The target was a thioredoxin domain-containing protein from Betaproteobacteria.

Target sequence: MSNRLMSNLLVACLCAEWCDTCRKYRPDFVALGQEFSQHRFVWIDIEDQGDLVIDIEIENFPTLLVAQGSRLLFAGTMLPHIGHLRRLLQTLDESAVPQVGELSPVELAAFHTLAAQLDRGKA

Starting nanobody, numbered sequentially along the chain: QVQLQESGGGLVQAGGSLRLSCAASGGTISSYVMGWFRQAPGKEREFVAASRRRGGITYYADSVRGRFTISRDNAKNTVYLEMNSLKPEDTAVYYCAAGRYLYLGRIPPGRVLFWGQGTQVTVSS

Computed backbone of the complex, before any changes:
Amino acid sequence: MSNRLMSNLLVACLCAEWCDTCRKYRPDFVALGQEFSQHRFVWIDIEDQGDLVIDIEIENFPTLLVAQGSRLLFAGTMLPHIGHLRRLLQTLDESAVPQVGELSPVELAAFHTLAAQLDRGKA
Amino acid sequence: QVQLQESGGGLVQAGGSLRLSCAASGGTISSYVMGWFRQAPGKEREFVAASRRRGGITYYADSVRGRFTISRDNAKNTVYLEMNSLKPEDTAVYYCAAGRYLYLGRIPPGRVLFWGQGTQVTVSS
Repeated sequence: MSNRLMSNLLVACLCAEWCDTCRKYRPDFVALGQEFSQHRFVWIDIEDQGDLVIDIEIENFPTLLVAQGSRLLFAGTMLPHIGHLRRLLQTLDESAVPQVGELSPVELAAFHTLAAQLDRGKA
Repeated sequence: QVQLQESGGGLVQAGGSLRLSCAASGGTISSYVMGWFRQAPGKEREFVAASRRRGGITYYADSVRGRFTISRDNAKNTVYLEMNSLKPEDTAVYYCAAGRYLYLGRIPPGRVLFWGQGTQVTVSS
């Protein structure tokens, strides 16, 4: 049985320009988006687009959201090495269990709202 | 514009307790990460404590953990710092602060949006 590579995922990275980790991560994130052109990669600067992420309490960077429509596949902090995100995208399939860690229902709802806003293209 | 006003500072003997208050106006604290910083004479301003907007999660500098408690009352638009087992090294001007984000358990340097005027705490031997 061949594995099916998912397509049309939303891959959003929440980061801040003042953070050295974010500045180093961004070029790798952009390059990964070119590698996975079947997905939509979105860089969100929490200072520039604060209203979009107002309900998400950021505690570390990078904070990632991976979704297919309304289905969250990953939400939370990821180690700042692009290989972790690459491996996640290479191993996701339609049967994957969401990797949302220890997020509370309120935090999960905030990520669902963000995913919905980005999916509709609303600014 | 949000304005922050501290009160409750004063002179206290070592081992004593104080409760600082920070009343906010011109905005609601529920929209911010709230925190406390302090600055001793001749030293840089240092982080003391922070409270997330939601969930009741709090963070403390190692030097005050277990002795200080930050809390907030959103209905009164006020943030508190309860200080117990006070030591002479706690002597400082204490500042209330509002920020948008936490990073590594504190409001990031230079990212405080609003500062209070400060209140003096003096702990005598």

Nothing was tested at the bench, so every structure and every effect on binding here is a model's prediction.

The first design, R52K+R53H+R100V, was predicted to impair binding. In the starting binder, R52 in CDR2 formed salt bridges with target E57, E59 and E107. Its neighbor R53 paired with E57 and hydrogen-bonded to the backbone of target I54 and I56, while R100 in CDR3 only grazed target G50. The variant could not be placed reliably. Removing positive charge beside an acidic loop may have mattered, but the three changes could not be separated.

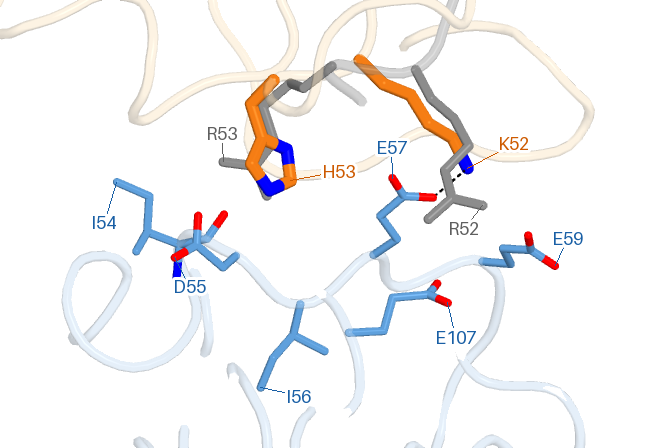
R53H and R52K near target I54, I56, E57, E59 and E107, with old side chains gray, new ones orange and target residues blue. These views use one predicted model apiece and draw its polar contacts as dashes; the text goes by what most predictions agree on, which may be fewer bonds.

R54V+Y101E+P108I rendered the modelled binder less sticky than the start. Binder R54 had hydrogen-bonded to the backbone of target D55 and rested against V106, Y101 had lain against target I46 and E47, and P108 had skimmed target W18. No dependable complex emerged. Valine has no side-chain hydrogen-bond donor, and a glutamate near target E47 would plausibly be repelled.

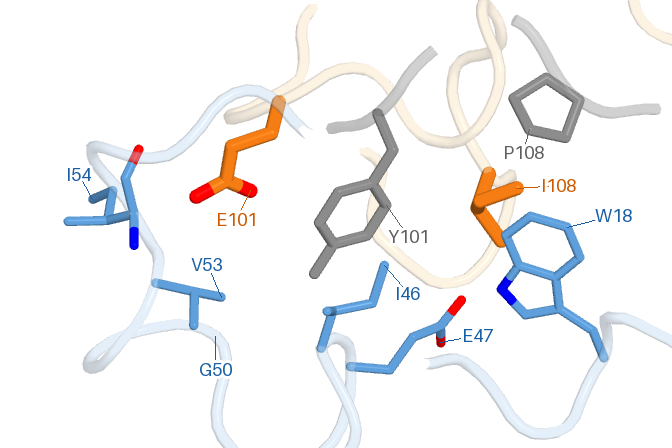
Y101E and P108I with target W18, I46 and E47.

R52K+R54W+P108K appeared to compromise predicted binding, and its position on the target was again uncertain. Lysine kept the charge at binder position 52, but tryptophan put a bulky, neutral ring where R54 had met target D55. That may have suited the acidic loop poorly, though either lysine could also have contributed.

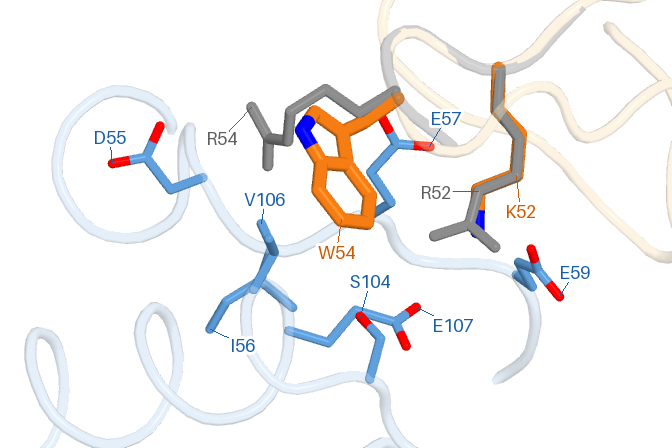
R52K and R54W, laid onto the earlier design's pose, with target D55, E57, E59, V106 and E107.

With Y101W+L104R, the complex was expected to be about as stable as before. In CDR3, the tryptophan kept contact with target I46 but lost E47. Binder position 104, previously at the fringe of target E59 and N60, gained hydrogen bonds to both through its backbone. Meanwhile, binder R53 lost its salt bridge to target E57, and R52 no longer packed against E59. Gains and losses may have cancelled, and the start remained the working design.

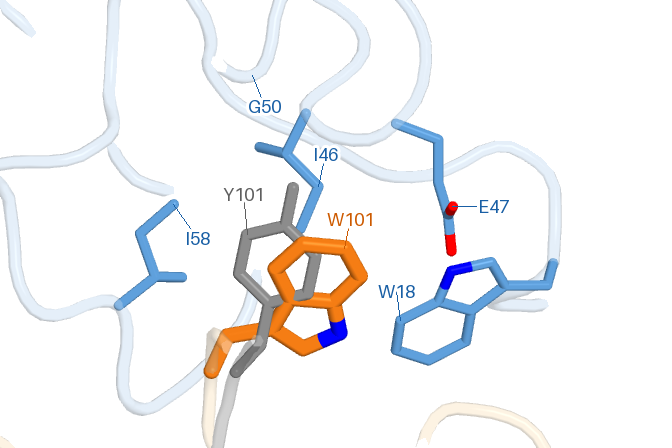
Y101W with target W18, I46, E47 and I58.

R52K+L102I+R111Q was predicted to weaken binding. Binder L102 had only brushed target I58 and E59, whereas R111 had lain against target W18 and formed a salt bridge with E47, which glutamine cannot do. With no trustworthy pose, the cause stayed open. R52K had now appeared repeatedly in weaker designs, but never alone.

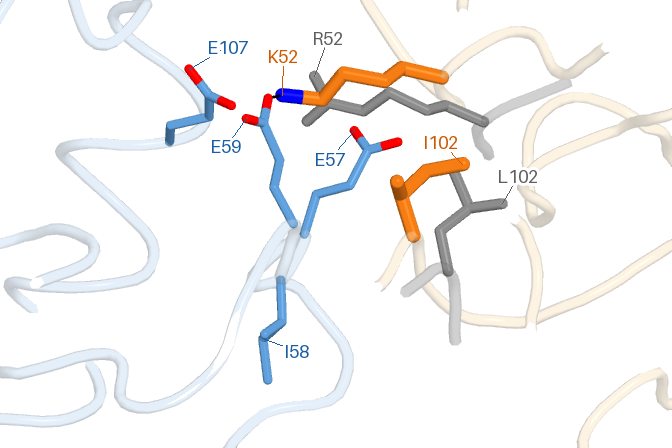
R52K and L102I with target E57, I58, E59 and E107.

R52F+L104S made the binder less sticky in the model, which found no convincing placement for it. Phenylalanine put a large hydrophobic ring where binder R52 had faced target E57, E59 and E107. Crowding or shielding those carboxylates could be costly, although the serine near target N60 could not be excluded.

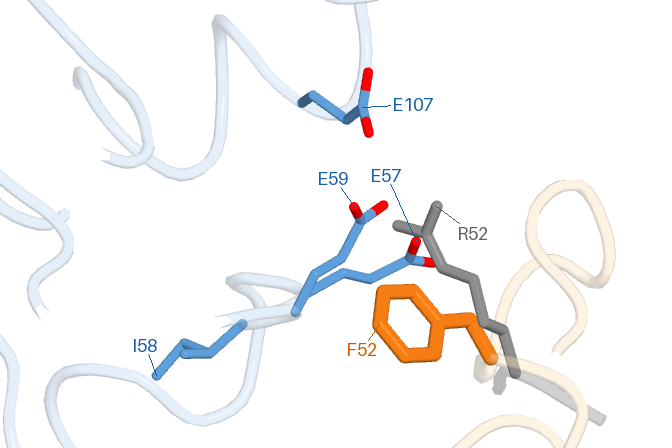
R52F with target E57, E59 and E107.

S31R+L102F+L104N appeared to boost predicted binding. Binder F102 packed against target E59 and made a backbone-to-backbone hydrogen bond with I58. N104 hydrogen-bonded to target N60, a natural pairing for a small amide, and R31 in CDR1 just reached target I54. Binder Y101 also gained contact with target F61, though R54 lost its backbone bond to target E57. CDR3 seemed better seated, and this became the working design.

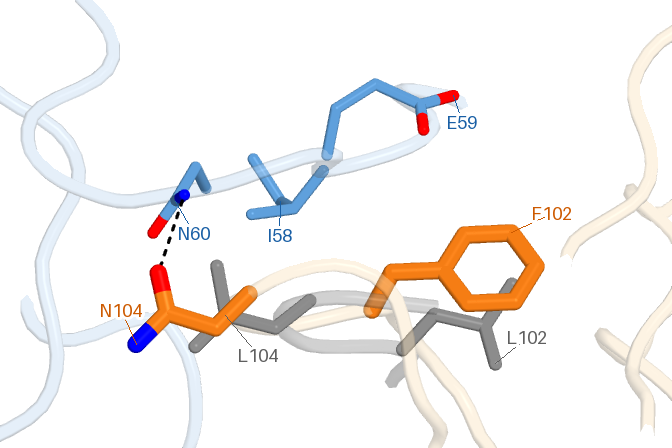
L102F and L104N with target I58, E59 and N60.

On that background, I57T+F102L left the computed stability about the same, and neither change was kept. Binder position 57 made no lasting contact with either side chain. The restored L102 retained both the backbone bond to target I58 and the packing against E59, while binder R53 stopped packing against target D55. This suggested that the previous gain had not depended on an aromatic ring at 102.

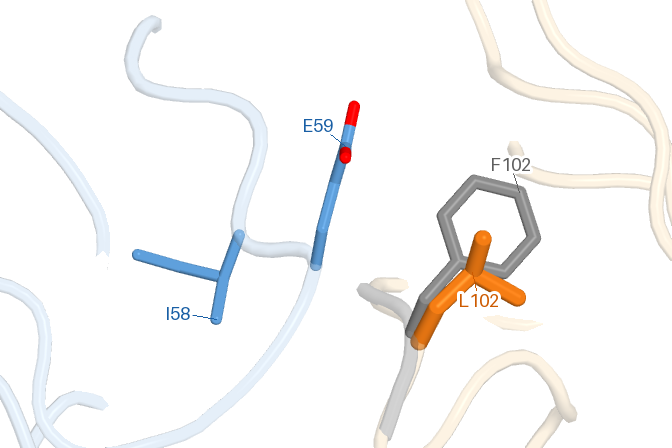
F102L with target I58 and E59.

Y59R alone was predicted to impair binding. The CDR2 tyrosine had hydrogen-bonded to target E59, and arginine turned that into a salt bridge. However, binder R54 came away from target V106, and N104 lost its bond to target N60. The new charge pair apparently did not repay those losses, so complementary charge alone was a poor guide.

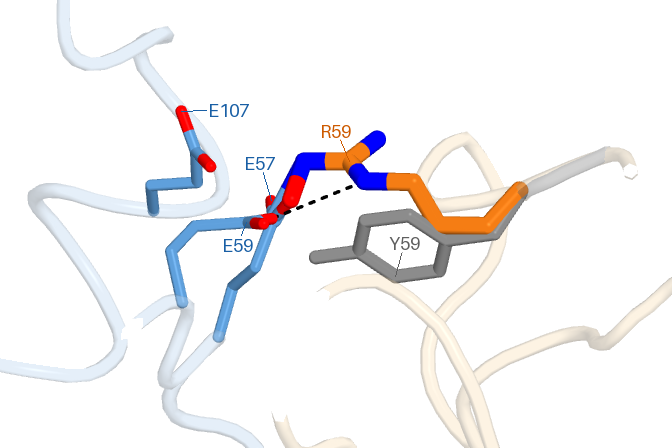
Y59R with target E57, E59 and E107, the old binder laid onto the new pose.

R53K rendered the modelled binder stickier and was carried forward. In the working design, R53 had formed salt bridges with target D55 and E57 and bonded to the backbone of I54 and D55. Lysine gave up those bridges and bonded to the backbone of I54 and I56, still contacting E57. Its compact ammonium group may fit better among the backbone carbonyls. Binder R31 now packed against target I54 and paired with D55, and binder R54 regained its backbone bond to E57, although R111 lost its bridge to target E47.

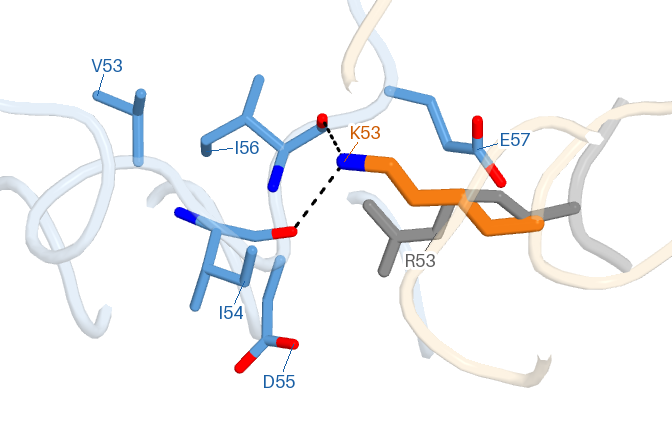
R53K with target I54, D55, I56 and E57.

R54K+Y101K appeared to compromise predicted binding severely, leaving no reliable pose. By then, binder R54 bridged target D55 and E57 and touched V106. Y101 hydrogen-bonded to target W18 and E47 while nestling against W18, I46, E47, I58 and F61. Lysine could hardly replace a ring in that largely hydrophobic pocket, and at 54 it offered fewer hydrogen-bond donors than arginine. Either loss could have been responsible.

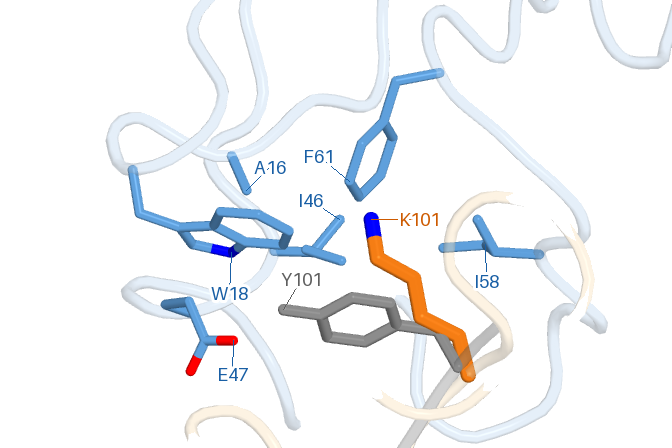
Y101K, laid onto the earlier design's pose, with target W18, I46, E47, I58 and F61.

With F102G+R111T, the complex was expected to be far less stable, and its geometry was uncertain. Glycine removed the side chain that had covered target E59 and may have loosened the backbone that bonded to I58. Threonine was probably too short to reach target W18 as binder R111 had.

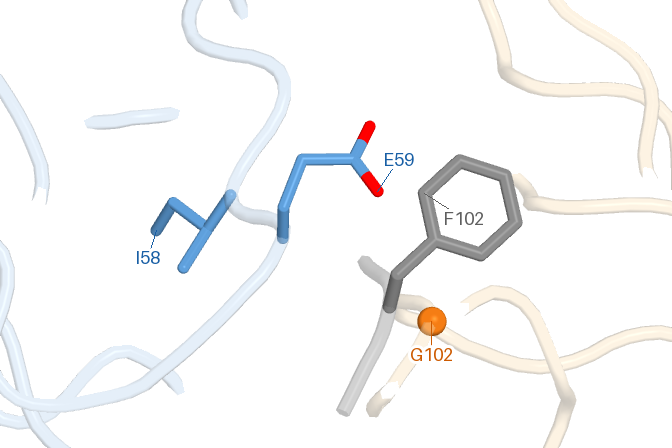
F102G with target I58 and E59.

Y101F, which removed only a hydroxyl, was predicted to impair binding greatly. The ring still lay against target W18, I46, E47 and I58, but the hydrogen bonds to W18 and E47 vanished, along with the F61 contact. Binder R54 also lost its backbone bond to target E57, and R111 regaining its bridge to E47 did not compensate. In this working design, the hydroxyl seemed to anchor the ring.

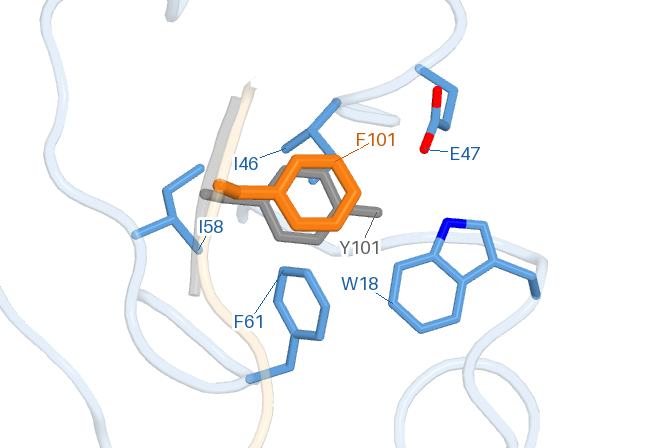
Y101F with target W18, I46, E47, I58 and F61.

Y101W+F102I+N104D made the modelled binder much less sticky. Tryptophan contacted target I46, V53 and I58 but made neither of the tyrosine's hydrogen bonds. Binder I102 lost the backbone bond to target I58, and D104 lost the bond to N60 while bringing negative charge near target E59. Y101W had been tolerated earlier alongside L104R, but the tyrosine had then had no such bonds to lose.

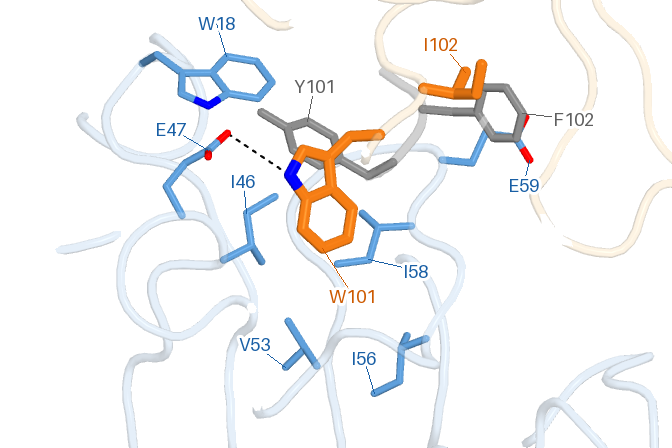
Y101W and F102I with target I46, V53, I58 and E59.

R52G+R100L appeared to boost predicted binding and became the working design. Glycine abandoned the salt bridges to target E57, E59 and E107. Leucine gave up a bridge that binder R100 had formed with target E47, and only grazed I46. In exchange, binder I57 settled against target E57 and E59, and binder R54 packed against E57. Removing bulk may have let CDR2 lie closer, though neither change was tried alone. The R52 bridges were evidently dispensable here, so their loss was a doubtful explanation for the earlier setbacks.

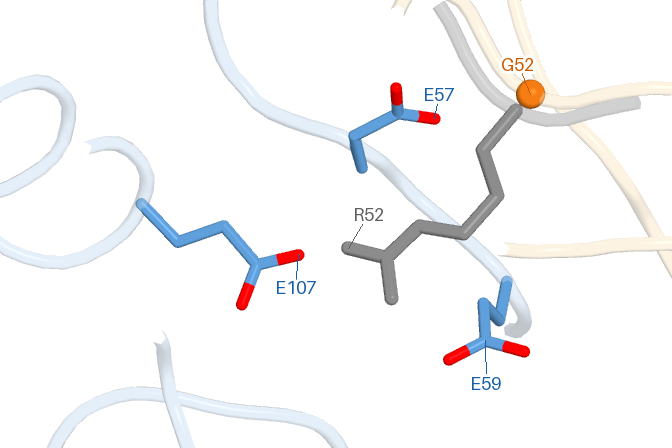
R52G with target E57, E59 and E107.

With Y103R, the computed complex was far less stable. The CDR3 tyrosine had packed against target W18, C19, N60 and F61 and hydrogen-bonded to T21. Arginine left all of that for a salt bridge with target D48. Binder Y101 also lost its hold on target W18, and R54 its bridge to target E57, suggesting that the ring at 103 supported the wider interface.

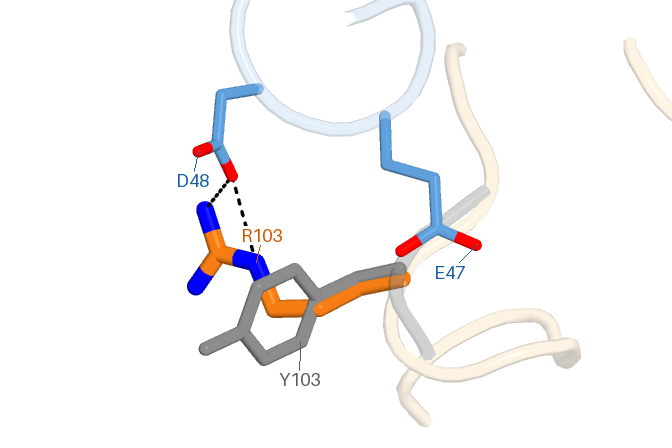
Y103R with target E47 and D48, the old binder laid onto the new pose.

G52Y+R54Y was predicted to weaken binding sharply, and no credible pose was found. Tyrosine at binder position 54 could not reproduce the salt bridge to target E57, and a ring at 52 probably crowded the region where binder I57 had settled. Their separate effects remained unknown.

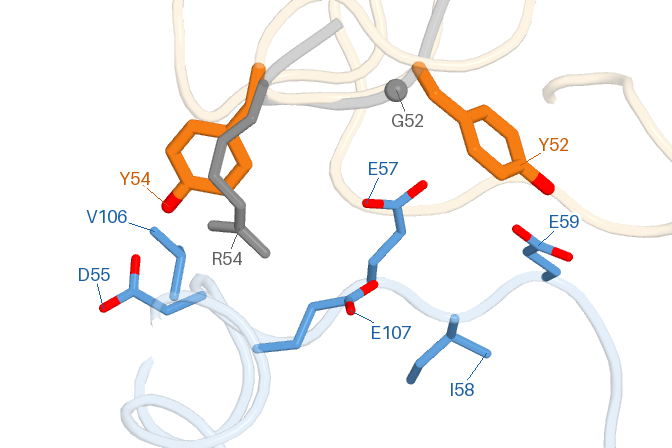
R54Y and G52Y with target D55, E57, E59, V106 and E107.

The best design overall carried S31R+R52G+R53K+R100L+L102F+L104N. It was predicted to bind far better than the start, with a confidently modelled interface.

Final sequence: QVQLQESGGGLVQAGGSLRLSCAASGGTISRYVMGWFRQAPGKEREFVAASGKRGGITYYADSVRGRFTISRDNAKNTVYLEMNSLKPEDTAVYYCAAGLYFYNGRIPPGRVLFWGQGTQVTVSS

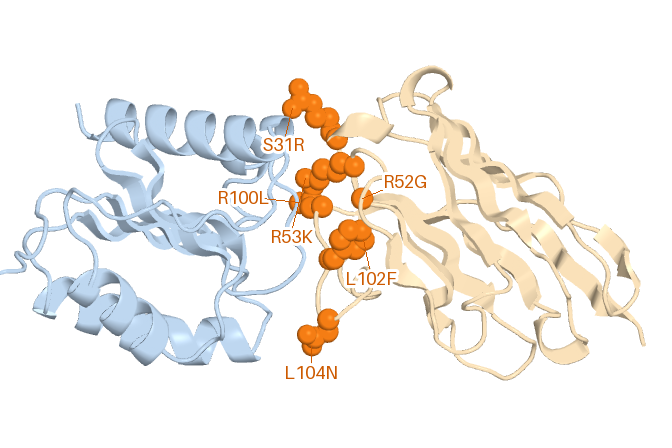
The whole final complex, with the target pale blue, the binder pale orange and side chains that differ from the start as orange spheres.

The predictions favored a binder that gripped two neighboring surfaces. On the patch around target W18, I46 and F61, they favored tyrosines at binder positions 101 and 103, each providing both ring packing and hydrogen bonding. Binder P108 and R111 also covered W18, with R111 pairing with target E47.

Along the acidic loop from target I54 to N60, they favored lysine at binder position 53 and arginine at 54, both bonding to the target's backbone. Binder Y59 and N104 supplied neutral hydrogen bonds to target E59 and N60, while binder R31 and I57 added packing. Phenylalanine or leucine served at 102, and glycine at 52 was favored together with leucine at 100.

The clearest things to avoid were removing the hydroxyl of binder Y101 and trading Y103 or Y59 for arginine. Replacements of binder R54, rings at 52, glycine or isoleucine at 102, and acidic residues at 101 or 104 also fared poorly, though only in combinations. Despite the target's acidity, the predictions rewarded close packing and well-placed hydrogen bonds more consistently than extra salt bridges.